Target (sialate:O-sulfotransferase 2-like, from Mytilus; possibly one domain of it): MKNLIVLALCLVSVVYSNPYRNSGLYRGYVGCFVDDRNHLMLSHRKRVLHRNSLQKCKHHCRGFRYLGLQAGRWCLCGNRYYSRAYPQASELECKYRCPGEPNRMCGGAWRNSIYKV
Starting design (a nanobody, numbered sequentially along the chain shown): QVQLVESVGGLVQPGDSLRLSCAASGPTFRILLMAWFRQVPGKEREFVSHIDSDGYTQYADSVEGRFTISRDSAKRTVYLQMNTLAPEDTAAYYCAALVVPPGSDPGSPADDSWGQGTLVTVSS

Structure prediction before any mutation:
Amino acid sequence: MKNLIVLALCLVSVVYSNPYRNSGLYRGYVGCFVDDRNHLMLSHRKRVLHRNSLQKCKHHCRGFRYLGLQAGRWCLCGNRYYSRAYPQASELECKYRCPGEPNRMCGGAWRNSIYKV
Amino acid sequence: QVQLVESVGGLVQPGDSLRLSCAASGPTFRILLMAWFRQVPGKEREFVSHIDSDGYTQYADSVEGRFTISRDSAKRTVYLQMNTLAPEDTAAYYCAALVVPPGSDPGSPADDSWGQGTLVTVSS
Repeated sequence: MKNLIVLALCLVSVVYSNPYRNSGLYRGYVGCFVDDRNHLMLSHRKRVLHRNSLQKCKHHCRGFRYLGLQAGRWCLCGNRYYSRAYPQASELECKYRCPGEPNRMCGGAWRNSIYKV
Repeated sequence: QVQLVESVGGLVQPGDSLRLSCAASGPTFRILLMAWFRQVPGKEREFVSHIDSDGYTQYADSVEGRFTISRDSAKRTVYLQMNTLAPEDTAAYYCAALVVPPGSDPGSPADDSWGQGTLVTVSS
């Protein structure tokens, strides 16, 4: 009798603890998350912002719960991040600097730096 | 070009502690973040811990509470203190960094640099 291992590929990501800091650069930061080119994690809005920064993306995403910074220039808005379908990634993968805020990381290629709005 | 050199690892017993270090050398670069990864043969490399230039740290769940990352910015060195080691911690440990060369454009991606790795063996 042959047992095939059926992998339920629910990638329960190792949750990288990222406690919200009360001040400074990481206020409201959730983490670095894998995005899916066919089904965006934060899909209500997607926009290139000139000299992208957290403040500009927060303004663009007013009325949503979350924003995502991606590949430097992209600002994404939505109300859910769901780590099972979009696993958390290492912060090394969110390696693009924000062009309007060079000390902040603005995600990476198909990687969202997620903040609360 | 930044060079990362890890300290020598070792063979230890379960429950022991070991401290790894990683020194960055090379031209004047701004280091945004330094990190440790590990790899068991036949498996994908996995995240262990990182520390950024503001001192913000993160840990993989499997090591949180047992491992501590720290840095000495004067020496451009990161440390990994590994306590309560278990056979599951046996791996090649790699130091990594995100660095910005002088004069790079704002918004460009940082460069990633990797050490050659150092073996830590926890006997069963």

Every structure and outcome described here is a prediction model's view of the interface, not a laboratory measurement.

The first design carried three mutations: tryptophan in place of Tyr56, tyrosine in place of Gln58 and glycine in place of Ser108. Tyr56, in CDR2, lay against the target's Arg21 and Tyr26. Its neighbor Gln58 made only slight contact with the target's Gln88 and Glu91, while Ser108, in CDR3, hydrogen-bonded to the target's Arg97. The set was favored by the calculation and became the incumbent. The binder shifted in its modelled pose. Trp56 now covered the target's Ser23, Gly24, Leu25 and Tyr26, and Tyr58 reached Asn22, Tyr26, Tyr29 and Glu91, with a side-chain hydrogen bond to the backbone of Val30. Gly108 still bonded to Arg97, through its own backbone. The larger aromatic surface in CDR2 probably helped, though the three mutations were not separated.

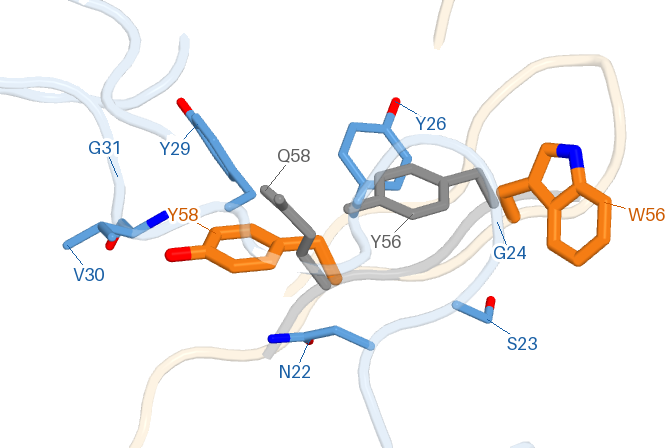
Tryptophan in place of Tyr56 and tyrosine in place of Gln58, new side chains orange and old ones gray, beside target residues in blue including Ser23, Gly24, Tyr26 and Tyr29. Each close-up shows one of several predicted models, with close polar atoms joined by dashes; a bond that most other predictions lack is treated as absent in the text.

Next came glutamate in place of Tyr58, together with isoleucine in place of Leu98. Leu98, in CDR3, rested on the target's Leu92, Lys95 and Met105; Tyr58 had the broad contacts just described. The pair was predicted to be strongly damaging, and the incumbent stayed. The model found no reliable placement for this binder, so there are no new contacts to read. One likely factor is that glutamate puts a negative charge near the target's Glu91 and gives up the aromatic ring.

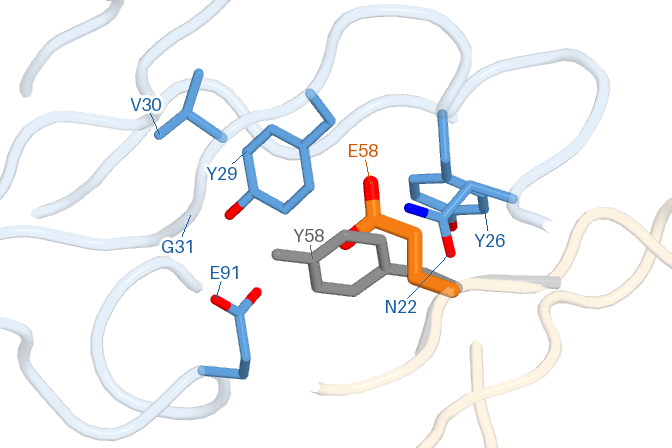
Glutamate in place of Tyr58, laid onto the earlier design's pose, with target residues including Tyr26, Tyr29, Val30 and Glu91.

Another design from the same incumbent had glutamine in place of Asp54, arginine in place of Trp56 and, again, isoleucine in place of Leu98. Asp54, in CDR2, only grazed the target's Asn103, whereas Trp56 and Leu98 both made substantial contacts. Predicted affinity decreased greatly, and the incumbent was kept. Once more the modelled complex was too uncertain to interpret. Arginine would replace a broad aromatic surface with a flexible, charged chain, which may have contributed, but Ile98 was present in this design and the previous one, so its share is unknown.

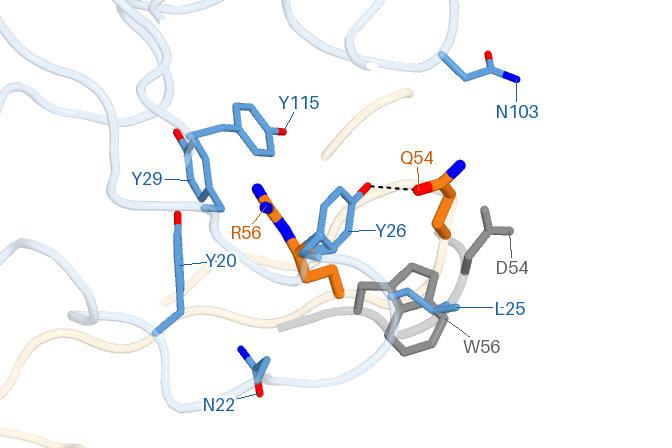
Arginine in place of Trp56 and glutamine in place of Asp54, near target residues including Leu25, Tyr26, Tyr29 and Asn103.

Four mutations followed: asparagine in place of Leu32, phenylalanine in place of Tyr58, valine in place of Tyr59 and serine in place of Gly108. Leu32, in CDR1, sat against the target's Arg97 and Met105. Tyr59, in CDR2, touched Tyr20 and Arg21 on the target and made a backbone hydrogen bond to Asn22. The combination was strongly disfavored by the calculation, leaving the incumbent unchanged, and no dependable pose emerged. Asparagine is a polar substitute for a greasy leucine and valine is much smaller than tyrosine, so lost nonpolar contact is a plausible cause.

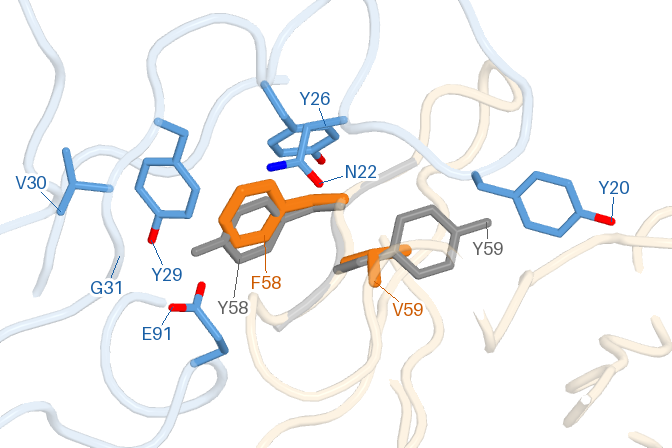
Phenylalanine in place of Tyr58 and valine in place of Tyr59, laid onto the earlier design's pose, with target residues including Tyr20, Asn22, Tyr26 and Glu91.

The next set was aspartate in place of Tyr59, leucine in place of Ala96, tyrosine in place of Asp105 and tryptophan in place of Pro109. The last three positions are in CDR3: Ala96 lightly met the target's Leu92, Asp105 made a backbone hydrogen bond to Arg97, and Pro109 lay on Tyr96. This was predicted to be severely damaging, so the incumbent remained. The model could not place the binder with confidence. Three CDR3 side chains grew at once, and crowding is a reasonable suspicion, but the loss of Tyr59 could matter as much.

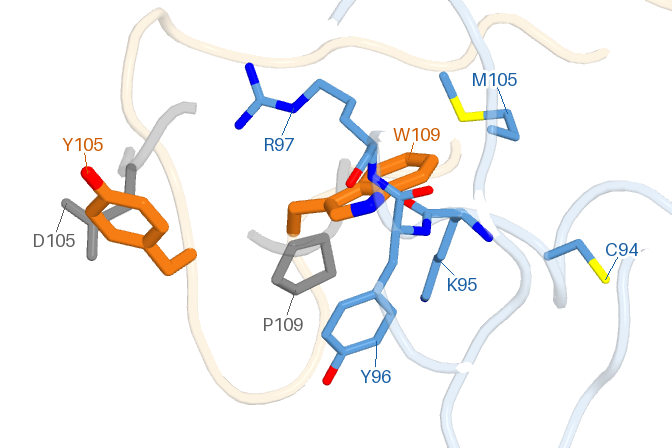
Tryptophan in place of Pro109 and tyrosine in place of Asp105, laid onto the earlier design's pose, with target residues including Lys95, Tyr96 and Arg97.

One mutation was then tried alone: phenylalanine in place of Leu33. This CDR1 leucine made only light contact with the target's Tyr26 and Leu92. Even so, predicted affinity dropped steeply and the incumbent held. Without a trustworthy pose, the contacts cannot show why. The bulkier ring may simply not fit the space leucine occupied.

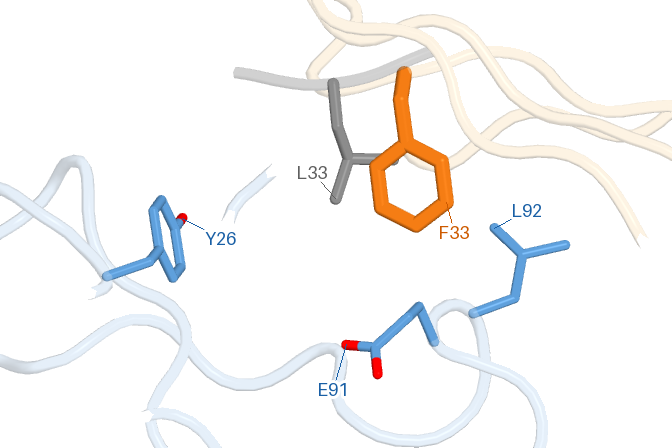
Phenylalanine in place of Leu33, near the target's Tyr26, Glu91 and Leu92.

A further design combined isoleucine in place of Thr57, valine in place of Tyr58, leucine in place of Tyr59 and phenylalanine in place of Gly108. Thr57, in CDR2, hydrogen-bonded to the target's Ser23 through both backbone and side chain. The calculation disfavored the set by a wide margin; the incumbent carried on, and no clear complex was predicted. Isoleucine and valine cannot make the side-chain hydrogen bonds that Thr57 and Tyr58 had made, which may be part of the explanation.

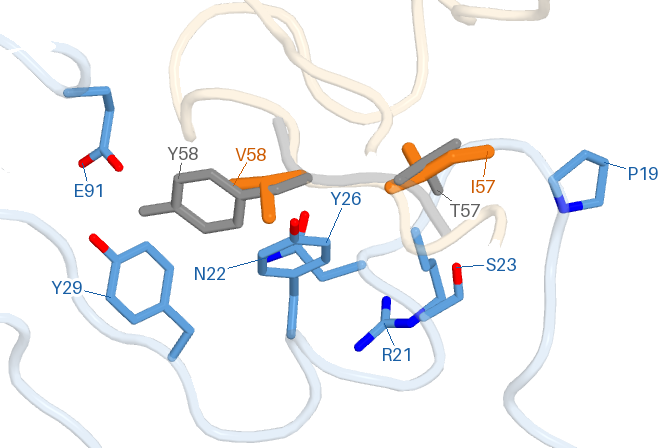
Valine in place of Tyr58 and isoleucine in place of Thr57, laid onto the earlier design's pose, with target residues including Asn22, Ser23, Tyr26 and Tyr29.

Phenylalanine in place of Tyr58 was also tried with isoleucine in place of Leu33, arginine in place of Ser104 and alanine in place of Pro106. Ser104 hydrogen-bonded to the target's Arg97, and Pro106 did so through its backbone; both belong to CDR3. Predicted affinity decreased, though less drastically than in the designs that lost their pose, and the incumbent was retained. Here the interface could be read. Phe58 kept the target's Tyr29 and Glu91 but lost Asn22, Tyr26 and the bond to Val30. Arg104 and Ala106 only skimmed Arg97, and Ile33 touched Met105 slightly. Phenylalanine has no hydroxyl to replace tyrosine's hydrogen bond, a probable part of the loss.

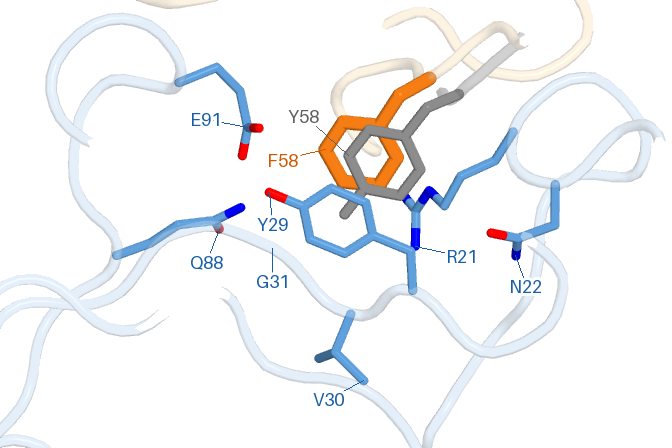
Phenylalanine in place of Tyr58, near target residues including Asn22, Tyr29, Val30 and Glu91.

Then came methionine in place of His50, aspartate in place of Pro109 and glutamate in place of Ala110. His50, in CDR2, contacted and hydrogen-bonded to the target's Tyr26. Pro109 lay on Tyr96, and Ala110 paired backbone to backbone with Lys95. The trio was predicted to be highly damaging, and the incumbent stood. No usable pose resulted. Aspartate brings charge where proline had offered Tyr96 a nonpolar surface, one possible contributor among three.

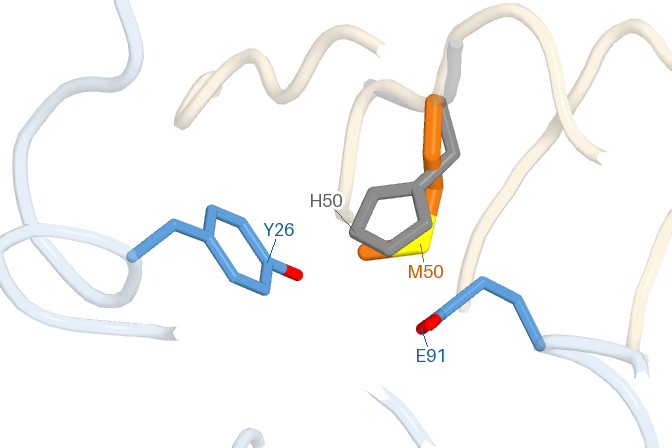
Methionine in place of His50, laid onto the earlier design's pose, with the target's Tyr26 and Glu91.

Phenylalanine in place of Tyr59 was combined with lysine in place of Asp105 and serine in place of Gly107. Gly107, in CDR3, had slight contact with the target's Tyr96 and Arg97. The calculation came out heavily against this design, the incumbent was unchanged, and the predicted binding mode was unresolved. Lysine would add positive charge close to the target's positive Arg97, so repulsion is a fair guess.

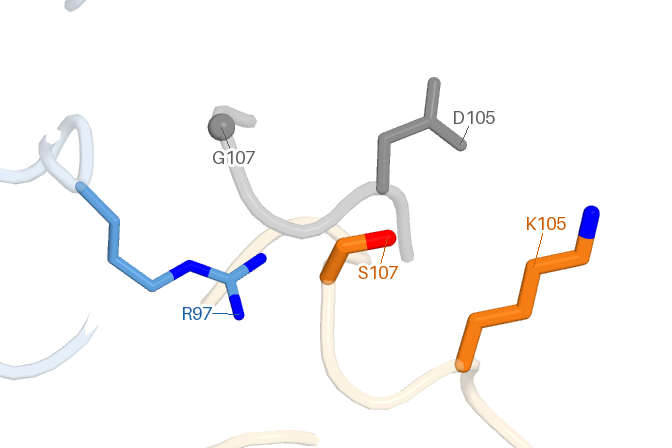
Lysine in place of Asp105 and serine in place of Gly107, laid onto the earlier design's pose, with the target's Arg97.

Two CDR2 mutations came next: isoleucine in place of His50 and threonine in place of Asp52. Both old residues touched the target's Tyr26, and His50 also hydrogen-bonded to it. The pair was predicted to be advantageous and became the new incumbent. The pose moved: Ile50 now met Glu91, while Thr52 stayed on Tyr26. Asp54 gained Leu25 and Trp56 gained Tyr29, but Trp56 lost Ser23 and Gly24, and framework Phe47 lost Glu91. Uncharged threonine may suit the aromatic Tyr26 better than aspartate did, but the two effects were not separated.

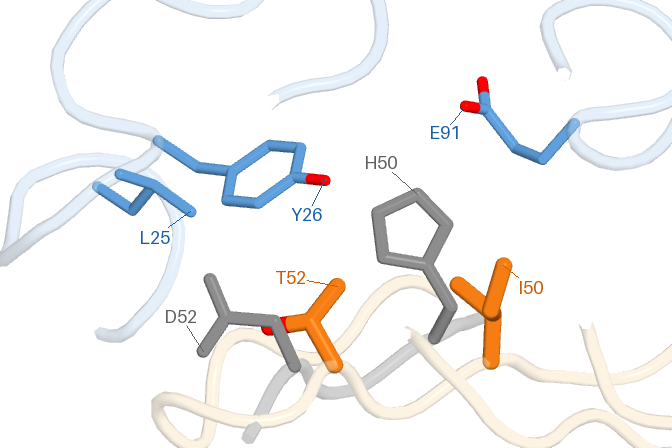
Isoleucine in place of His50 and threonine in place of Asp52, near the target's Leu25, Tyr26 and Glu91.

On this incumbent, phenylalanine was put in place of Leu98 and serine in place of Gly107. Leu98 was resting on the target's Leu92 and Lys95, and Gly107 brushed several residues from Tyr96 to Pro99. Predicted affinity fell sharply, so the incumbent stayed. Phe98 kept both of its predecessor's contacts and Ser107 settled on Pro99, but the pose shifted. Arg30 lost its hydrogen bond to Asn103, and Leu32 lost Met105. Phenylalanine's extra bulk may have forced the shift, although gains elsewhere, including a salt bridge from Glu64 to Arg21, leave the size of the drop unexplained.

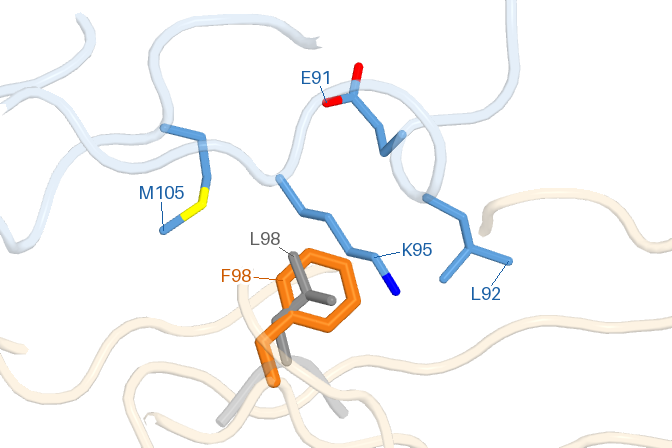
Phenylalanine in place of Leu98, near the target's Glu91, Leu92, Lys95 and Met105.

Serine in place of Gly107 was then combined with serine in place of Thr57, aspartate in place of Gly103 and glutamate in place of Asp112. Thr57 by now only grazed the target's Tyr20, Gly103 had no lasting contact, and Asp112, in CDR3, formed a salt bridge with Lys95. The calculation favored the group, which became the incumbent. Glu112 kept the salt bridge and added contact with Leu92, while Pro109 gained Lys95. Gly108 lost its backbone bonds to Arg97, and the other new residues contributed little direct contact. Glutamate's longer chain plausibly helped, but no mutation was isolated.

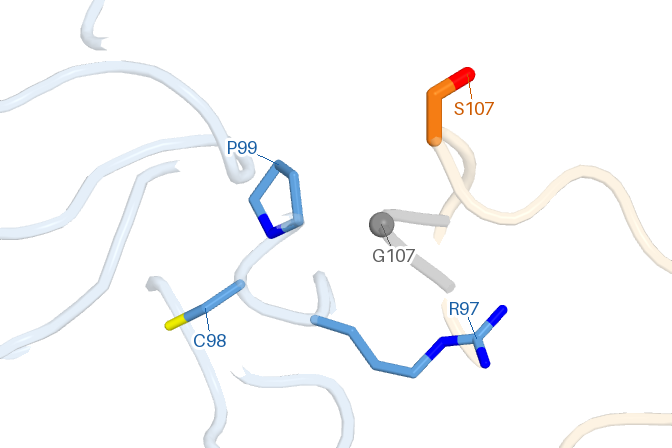
Serine in place of Gly107, near the target's Arg97, Cys98 and Pro99.

A single mutation followed: histidine in place of Ile50, restoring the starting residue while Thr52 remained. Ile50 had been touching the target's Glu91. Predicted affinity increased, and this design took over as the incumbent. His50 again contacted and hydrogen-bonded to Tyr26, Phe47 regained Glu91, Trp56 regained Gly24, and Asp54 hydrogen-bonded to Asn103. Asp54 gave up Leu25 and Trp56 gave up Arg21. Histidine can form a polar bond that isoleucine cannot, the likeliest reason for the gain.

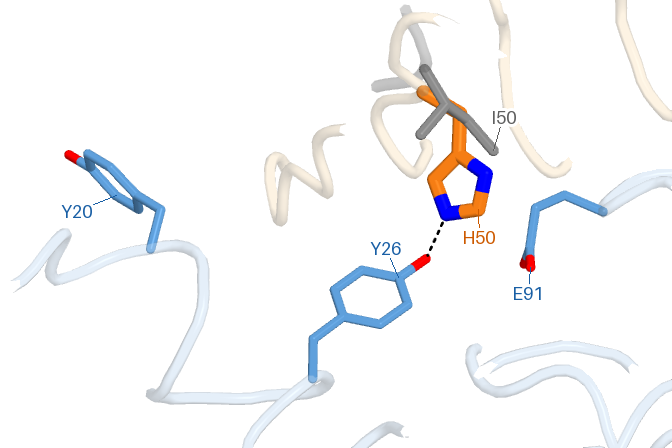
Histidine in place of Ile50, near the target's Tyr20, Tyr26 and Glu91.

Threonine in place of His50 was paired with methionine in place of Ala110, which was still joined to the target's Lys95 by backbone hydrogen bonding. The pair was predicted to be very damaging, and the incumbent was kept. Thr50 turned from Tyr26 to Glu91. Met110 held the backbone pairing and added contacts with Lys95, Arg97 and Met105, yet Leu32 lost Arg97 and Phe47 lost Glu91. Losing histidine's bond to Tyr26 may have hurt, but the contacts do not account for so large a fall.

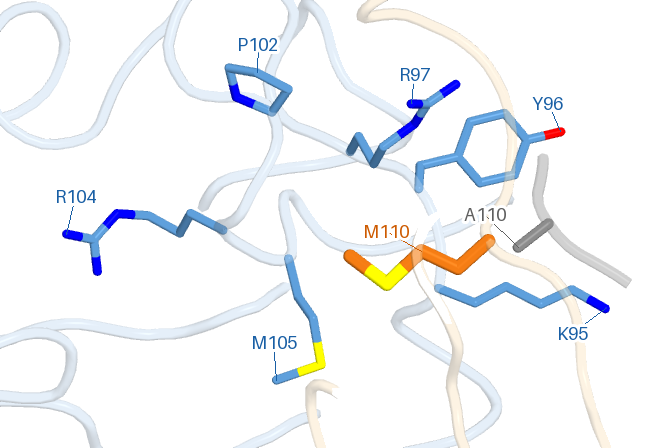
Methionine in place of Ala110, near target residues including Lys95, Arg97, Pro102 and Met105.

The overall best was therefore the design with His50 restored, predicted to be far better than the starting one.
Final design: QVQLVESVGGLVQPGDSLRLSCAASGPTFRILLMAWFRQVPGKEREFVSHITSDGWSYYADSVEGRFTISRDSAKRTVYLQMNTLAPEDTAAYYCAALVVPPDSDPSGPADESWGQGTLVTVSS

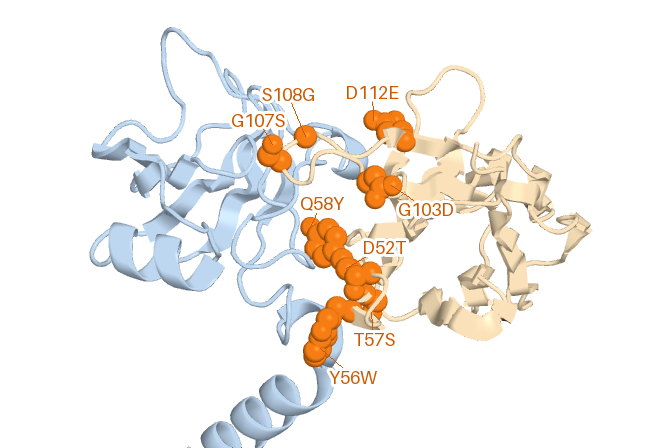
The whole final complex, with the target pale blue, the binder pale orange and the side chains that differ from the start shown as orange spheres.

The predictions favor a binder that lays an aromatic CDR2 over the target's Tyr26 and Tyr29 and anchors CDR3 along Leu92, Lys95 and Arg97. In CDR2, position 56 wants a broad aromatic such as tryptophan, and 58 wants tyrosine, for both its ring and its hydroxyl; glutamate, valine and phenylalanine at 58 appeared only in losing sets. Tyr59 is best left alone, since all four replacements came in strongly disfavored company, though never by themselves. Histidine at 50 has the clearest support, having beaten isoleucine in a direct swap beside Thr52. Threonine at 52 looks suitable but was not tested alone.

In CDR1, leucine at 33 should not become phenylalanine, a clean single result, and a nonpolar residue at 32 seems prudent. In CDR3, leucine at 98 is the safest choice, as isoleucine and phenylalanine both featured in losing designs. An acid at 112 suits Lys95, with glutamate also reaching Leu92. Compact Pro109 and Ala110 are worth keeping, and so is Asp105, where lysine would sit near Arg97. Serine at 107 appeared in both winning and losing sets, so it is acceptable in the right context rather than a proven gain. Above all, the predictions advise against adding negative charge beside Glu91, positive charge beside Arg97, or bulk where a small contact residue already fits.